# Side-chain replacements in a minibinder against an archaeal DUF6036 protein

The target is a DUF6036 domain-containing protein from Archaea, and the sequence used here may represent a single domain of it.

Target sequence: MRTMEEILKDVCSYLNSKGIDYVLIGGIAVIAYGNPRTTVDIDIIIQLEKEDIKEFAEFLKSEGFFSDPHDLKKALDEKSHFTAEMKDTLFRIDLKGVYSKNDRRTMNNRKKIEFEGIPMFIASPEDTIAHKLLYGSEQDINDAEGIYIRQLKRLNISYLKKICKEMNVEEDLDKMQKKLNDVLNEMGEDT

The site combines a hydrophobic patch, formed by helix and strand residues, with an adjacent loop and several charged side chains. The binder is a 63-residue miniprotein that meets this surface with two helices.

Starting binder sequence: RKLTYEELRAFFSFFFFLFLKFFGAILNDDDDDDDDDDYFNLIIREARREFEEMMLKEYRRSQ

Co-folded model of the target and the binder:
């Protein structure tokens, strides 16, 4: 049975080899920068040109995903999500194009890392926090908090505040920061 | 069907190892901060503790 790690490496290797711009977002970005957590989705923003659609859909099919090139083209044309499910697993790839200013910002500020010999492009911790605050579920807030704590030394706080303001989640960021400052002070008092 | 503790632990362990691999990959790209090993060790220890609590919470919820 293929693991999510193997799937990530194969997909990223393919996209890299074709010069297709992409950024891993969502749960994978949380695992990369925040706390370990489970996920069954590989979420990707992809800049897929018309001439690449059929070959990419056939690549996904060759990897064991249900992937119809007509459905992929339609999703991109309609500016919607395309979901490819893998046979006999829980794993899914969830794709979207670069549709909004937030998608463009996330793509432009993506981080390149080396993961076991494979270059991978992952959303910045700041963009990931802001996106999680925008969706705002209990899990999303936990994800954002985990990234904030683990990356605090490296976070660009000015940039984070700027993008949260642009996304209208500045109050949510402020609330999270106040909560985490209280938690960090309590941990210091327990030493 | 209810998951056994062992099945849930195996599923969670996979994602903890995935986390460690990403954490190591990000450290390799950050050559400017080599003298923060104690900070990184603290992050890993806290992440393991929180992850084990998350697994136990999910196990109790699934029963």
């Amino acid at each position: 049975m293929r693991t999510m790690e193997e799937i990530l490496k194969d997909v990223c290797s393919y996209l890299n080899s074709k010069g297709i711009d992409y950024v891993l977002i969502g749960g994978i970005a949380v695992i990369a920068y925040g706390n370990p957590r489970t996920t069954v989705d590989i979420d990707i923003i992809i800049q897929l040109e018309k001439e690449d659609i059929k070959e990419f859909a056939e690549f996904l099919k060759s990897e064991g995903f249900f992937s119809d090139p007509h459905d992929l083209k339609k999703a991109l044309d309609e500016k919607s999500h395309f979901t490819a499910e893998m046979k006999d697993t829980l794993f899914r790839i969830d794709l979207k194009g670069v549709y909004s200013k937030n998608d463009r910002r996330t793509m432009n500020n993506r981080k390149k890392i080396e993961f076991e010999g494979i270059p991978m492009f992952i959303a910045s911790p700041e963009d990931t926090i802001a996106h999680k605050l925008l969706y705002g579920s209990e899990q999303d807030i936990n994800d954002a908090e985990g990234i904030y704590i683990r990356q605090l030394k490296r976070l660009n706080i000015s940039y984070l505040k700027k993008i949260c303001k642009e996304m209208n989640v500045e109050e949510d960021l402020d609330k999270m920061q106040k909560k985490l400052n209280d938690v960090l002070n309590e941990m210091g008092e327990d030493t | 069907r209810k998951l056994t503790y062992e099945e849930l632990r195996a599923f969670f362990s996979f994602f903890f190892f995935l986390f460690l691999k990403f954490f190591g990959a990000i450290l390799n790209d950050d050559d400017d901060d080599d003298d923060d090993d104690d900070y990184f060790n603290l992050i890993i220890r806290e992440a393991r503790r929180e992850f084990e609590e998350m697994m136990l919470k999910e196990y109790r919820r699934s029963q």

All structures and binding outcomes described here are computed predictions, and none has been measured experimentally.

In the starting complex, the binder's first helix places L18, F22 and I26 on the hydrophobic patch, which includes target I31, A32, I113 and F115. Binder F11, F12, F15, F16 and F19 lie along the target loop from N35 to T39, and the second helix adds contacts with target P36, R37 and R150. Salt bridges link binder K21 to target E5 and E116, and binder D30 and D33 to target R154. Every replacement is made in the binder, and each mutant is compared with the parent sequence, meaning the best design up to that point.

## F15I

Given F15I, binding is expected to be greatly diminished. In the parent sequence, F15 rests against target R37, T38 and T39, whereas the mutant cannot be placed reliably on the target. Isoleucine branches close to the backbone, which may make it a poor fit against this loop.

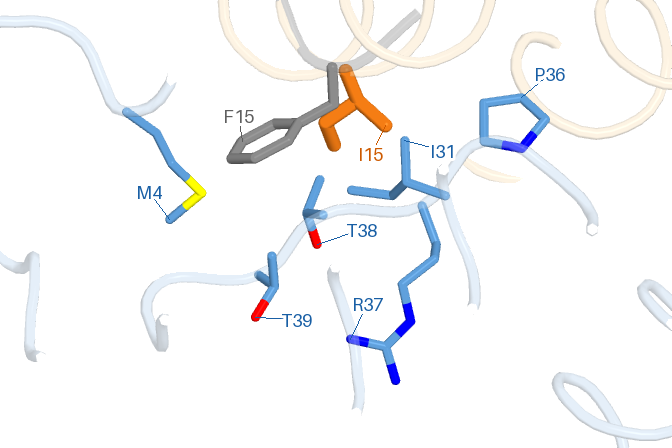
F15I superimposed on the parent pose, with the old side chain in gray, the new one in orange and target residues, including R37, T38 and T39, in blue. The close-ups each come from a single predicted structure, whose polar contacts are dashed; the description keeps to bonds found in a majority of the models.

## F22Y

Introduced into the binder, F22Y gives a predicted affinity that is severely compromised. F22 sits among target I28, A32, I113, F115, M120 and I122, and with tyrosine there no dependable binding mode emerges. The added hydroxyl probably finds neither room nor a hydrogen-bond partner among these nonpolar side chains.

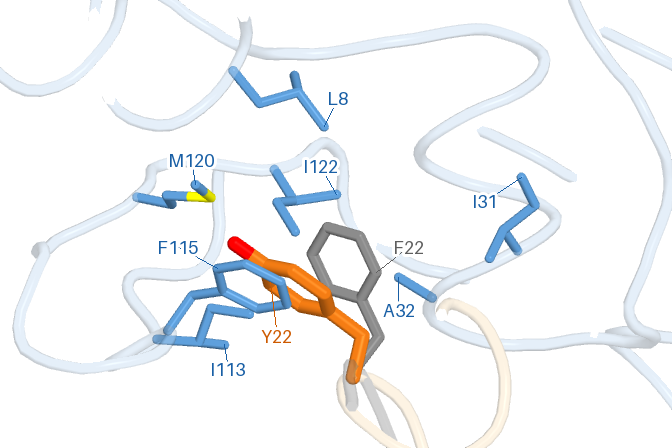
F22Y superimposed on the parent pose, with target A32, I113, F115, M120 and I122.

## F15L

With F15L, modelled binding suffers heavily. The complex becomes too uncertain to show whether leucine keeps the contacts of F15 with target R37, T38 and T39. Leucine suits helices and branches further out than isoleucine, so branching near the backbone cannot explain both results. Neither aliphatic side chain appears to compensate for the loss of the ring at this polar loop.

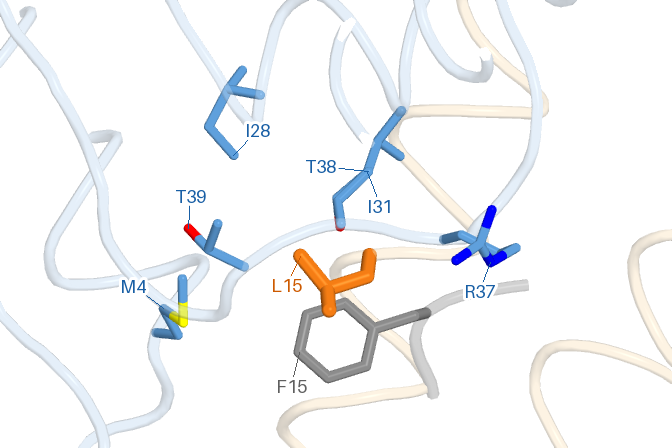
F15L beside target I31, R37, T38 and T39.

## F19L

F19L is expected to weaken binding sharply. F19 lies against target N35 and P36, while the leucine mutant has no well-defined position on the target. Aromatic rings often stack favorably on proline, and a smaller aliphatic side chain may be unable to reproduce that interaction.

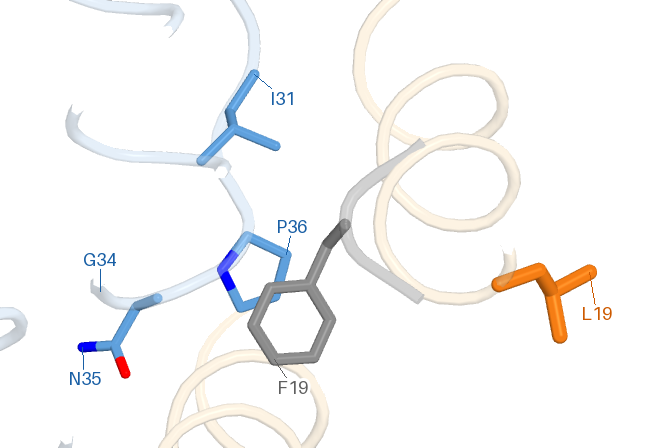
F19L superimposed on the parent pose, with target I31, G34, N35 and P36.

## D29E

The D29E replacement gives a computed affinity that is essentially conserved. D29, at the end of the first helix, only grazes target K112, I113 and E114, and the longer glutamate settles against I113. This added contact seems to be worth little, and the replacement is not carried forward.

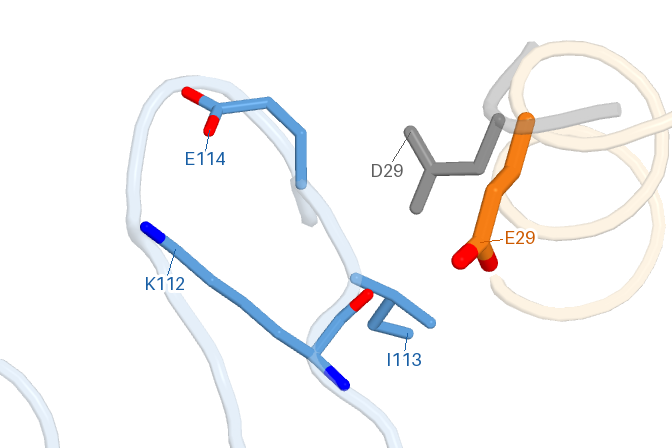
D29E beside target K112, I113 and E114.

## F14E

In the case of F14E, predicted binding improves. F14 leans on target T3 and M4, whereas glutamate keeps the T3 contact and forms a hydrogen bond to the M4 backbone. Elsewhere, binder F11, F15 and L18 gain contacts with target F91, I31 and E5, respectively.

Target M4 lies at the start of a helix, where exposed backbone amides commonly welcome polar partners. The benefit could come from the hydrogen bond, from removing a bulky ring or from the adjusted packing nearby. The F14E mutant becomes the parent sequence.

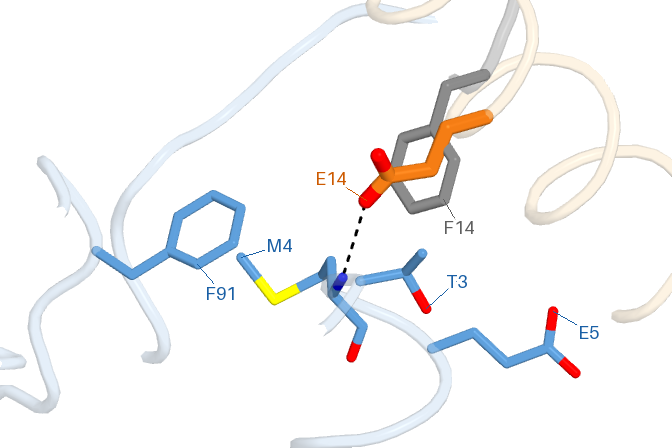
F14E beside target T3, M4, E5 and F91.

## L18K

Given L18K, much weaker binding is expected. L18 contacts target E5, I31 and F115, and the lysine mutant yields no trustworthy complex. Although target E5 offers an opposite charge, the cost of bringing an ammonium group against I31 and F115 probably outweighs any attraction.

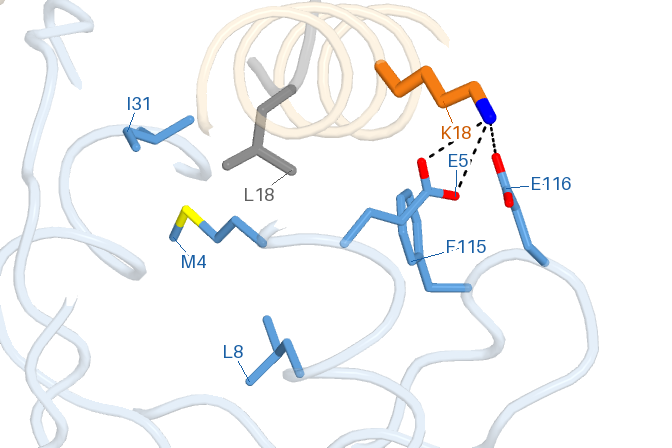
L18K among target M4, E5, L8, I31 and F115.

## L18R

Placed at the same position, L18R gives a predicted affinity that is greatly reduced. The defined packing of leucine against target E5, I31 and F115 again gives way to an uncertain arrangement. The two basic replacements together suggest that this part of the patch needs a compact, nonpolar partner.

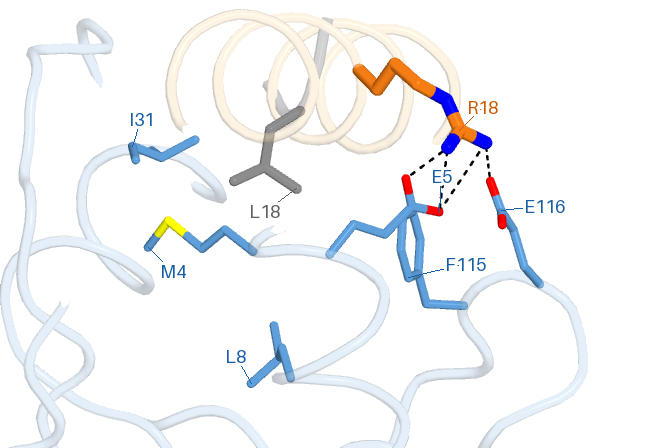
L18R among target E5, I31, F115 and E116.

## F22Y

When F22Y is made in the current parent sequence, modelled binding suffers severely. Here F22 touches target I31 as well as I28, A32, I113, F115, M120 and I122, and the tyrosine mutant again cannot be positioned with confidence. The same result in two backgrounds supports the inference that this pocket disfavors the hydroxyl.

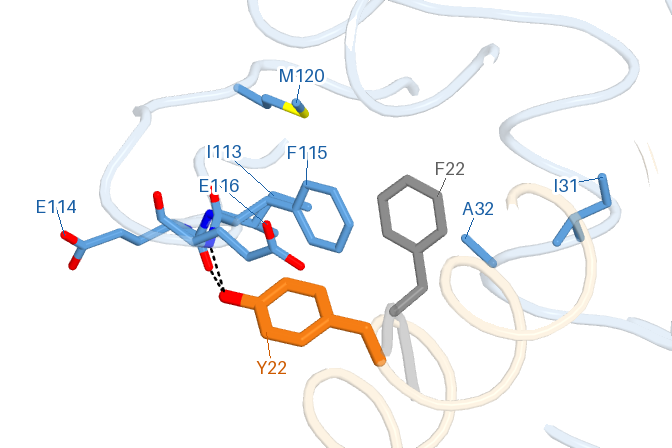
F22Y among target I31, A32, I113, F115 and M120.

## F12P

With F12P, binding is expected to fall steeply. F12 contacts target T38, but the mutant's placement is too doubtful for contacts to be assigned. Proline lacks the amide hydrogen needed for helical hydrogen bonding, so it may distort the first helix in addition to removing the ring.

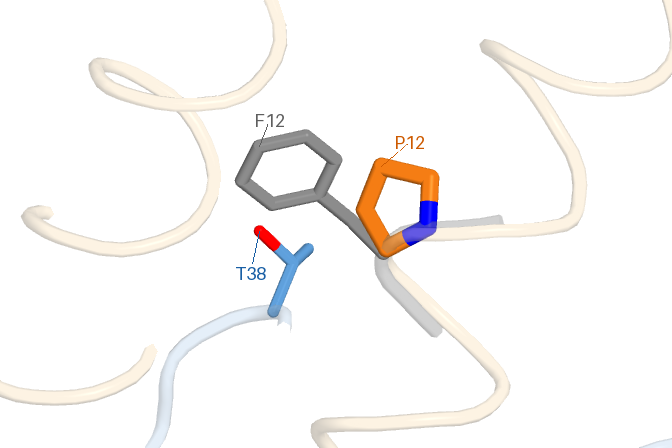
F12P beside target T38.

## F40Y

Introduced into the second helix, F40Y leaves the computed affinity about the same. F40 has no persistent contact with the target, and tyrosine only brushes target R154. The position appears too peripheral for a hydroxyl to matter, and the parent sequence is retained.

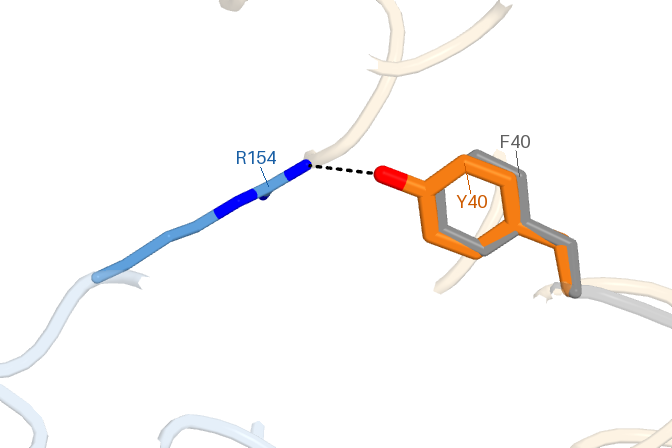
F40Y beside target R154.

## E14K

As for E14K, predicted binding is largely unaffected. Lysine keeps the contact with target T3 but loses the hydrogen bond to the M4 backbone. Tolerance of a charge reversal suggests that neither the negative charge nor that bond is essential, and that the earlier gain owes more to exchanging phenylalanine for a flexible, polar side chain. The parent sequence keeps E14.

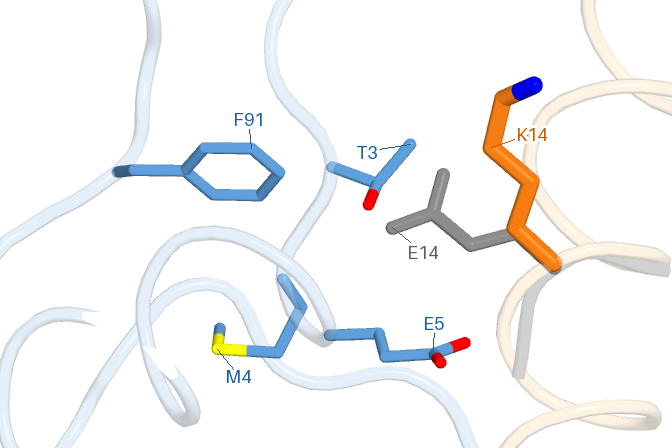
E14K beside target T3, M4, E5 and F91.

## F22L

Given F22L, binding is expected to improve. Leucine holds on to target I31, A32 and F115 while giving up the ring's contacts with I28, I113, M120 and I122. Neighboring contacts also shift: binder L18, F19 and F23 gain target M4, G34 and Y33, respectively, while binder F15, F16 and L18 lose target R37, P36 and I31.

A smaller side chain that remains fully nonpolar may let the helix seat more comfortably, even though the residue itself reaches less of the pocket. F14E/F22L becomes the parent sequence.

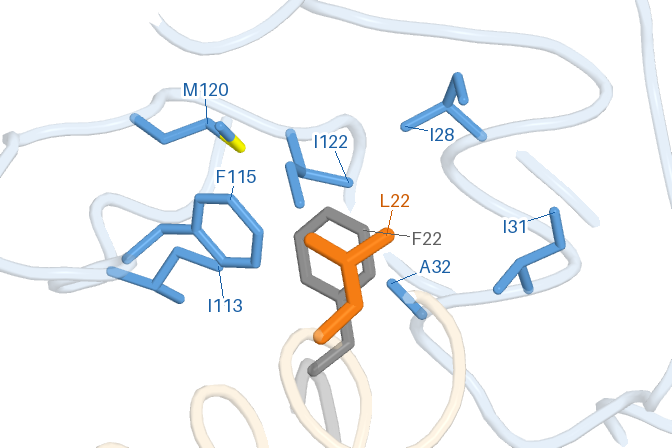
F22L among target I28, I31, A32, I113, F115, M120 and I122.

## M54Q

Introduced into the binder, M54Q gives a modelled affinity that is compromised. M54, in the second helix, lies against target R37, whereas glutamine makes no lasting target contact. Binder F19 and F23 also lose target G34, and binder E50 loses target P36, although binder F15, F16 and L18 recover their earlier contacts with R37, P36 and I31. Methionine may help steady the second helix by packing along the arginine side chain, and it is retained.

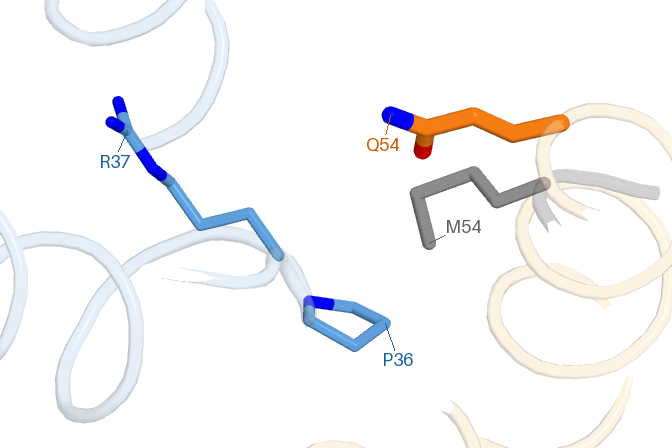
M54Q beside target P36 and R37.

## E14Q

With E14Q, computed binding is about unchanged. In the current parent sequence E14 contacts only target T3. Glutamine keeps that contact and restores the hydrogen bond to the M4 backbone, while binder F15 loses target I31. The hydrogen bond again appears to contribute little, and E14 stays.

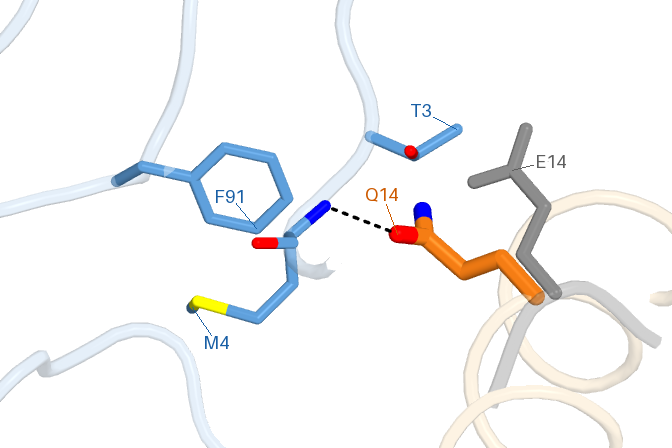
E14Q beside target T3, M4 and F91.

## F15Q

F15Q is expected to strengthen binding. F15 at this stage contacts target M4, I31, T38 and T39, whereas glutamine rests on T38 and forms a hydrogen bond to the T39 backbone. Binder F11 gains target V40 and binder L22 gains target I28 and M120, while binder L18 loses target F115.

An amide can pair with the loop's backbone, which isoleucine and leucine side chains cannot do, and this plausibly makes up for the missing ring. Those aliphatic replacements were made in the starting sequence, however, so the background may also contribute to the difference. F14E/F15Q/F22L becomes the parent sequence.

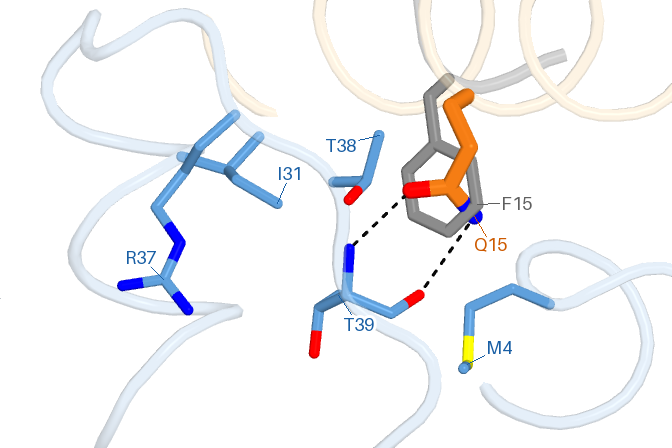
F15Q beside target M4, I31, R37, T38 and T39.

## R1M

At the binder's N terminus, R1M gives a predicted affinity that is essentially conserved. Neither arginine nor methionine engages the target consistently, which fits a position outside the interface. The replacement is not kept.

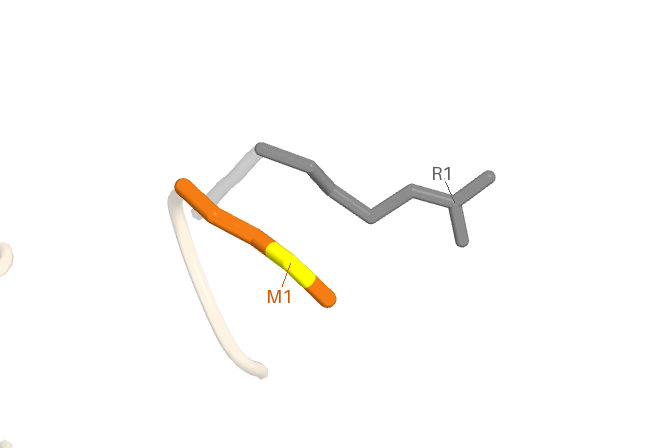
R1M, with no target residue near enough to be drawn.

## D30F

In the case of D30F, modelled binding is little affected. D30, in the loop between the binder's helices, makes only glancing contact with target R154 in this parent sequence. Phenylalanine lies against that arginine, while binder L18 loses target E5. The new contact brings no evident net benefit, and D30 is retained.

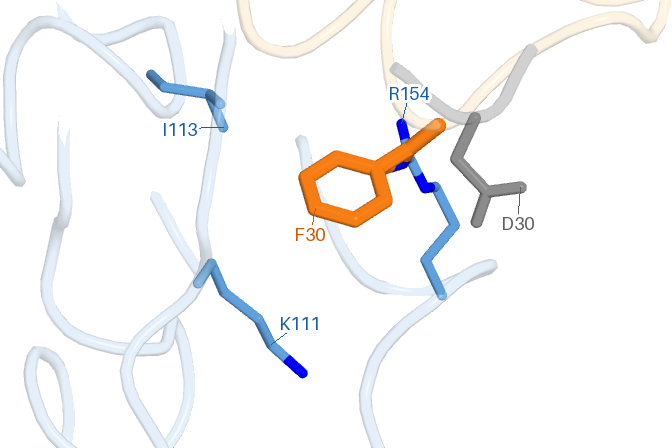
D30F beside target K111, I113 and R154.

## F14E/F15Q/F22L

The best design overall carries F14E/F15Q/F22L. It is predicted to bind far better than the starting sequence, and its interface is modelled with confidence.

Final binder sequence: RKLTYEELRAFFSEQFFLFLKLFGAILNDDDDDDDDDDYFNLIIREARREFEEMMLKEYRRSQ

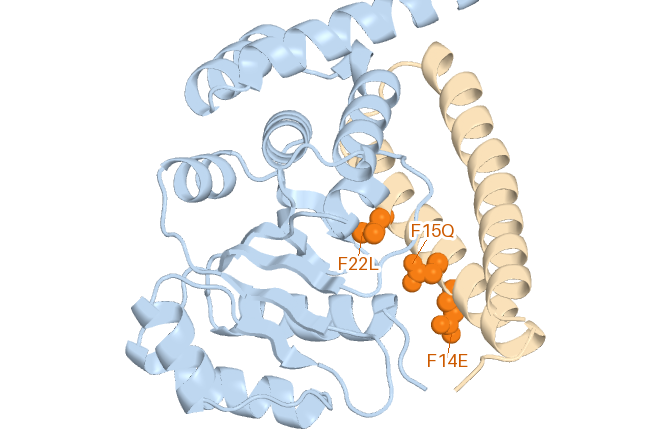
The whole final complex, with the target in pale blue, the binder in pale orange and the side chains of F14E/F15Q/F22L as orange spheres.

The predictions favor a binder whose first helix presents nonpolar side chains to the hydrophobic patch. At binder position 22, facing target I31, A32 and F115, leucine is preferred to phenylalanine. Position 18 favors leucine over long basic residues, and position 19 favors an aromatic ring over leucine against target P36. On the second helix, methionine at position 54 suits target R37 better than glutamine does.

Polar side chains are favored where the target offers its backbone. Glutamine at binder position 15 pairs with target T39, and glutamate, glutamine and lysine serve about equally at position 14, beside target T3. The final model also includes salt bridges from binder K21 to target E5 and E116 and from binder D36 to target K153, along with packing by binder F11, I26 and F51, although no mutant tests these contributions.

The predictions argue against tyrosine at binder position 22, lysine or arginine at 18, leucine at 19, proline at 12 and, at least in the starting background, isoleucine or leucine at 15. The replacements tried at peripheral positions 1, 29, 30 and 40 make little difference. Overall, the predictions favor matching each central side chain to the size and polarity of the surface it faces over simply adding contacts.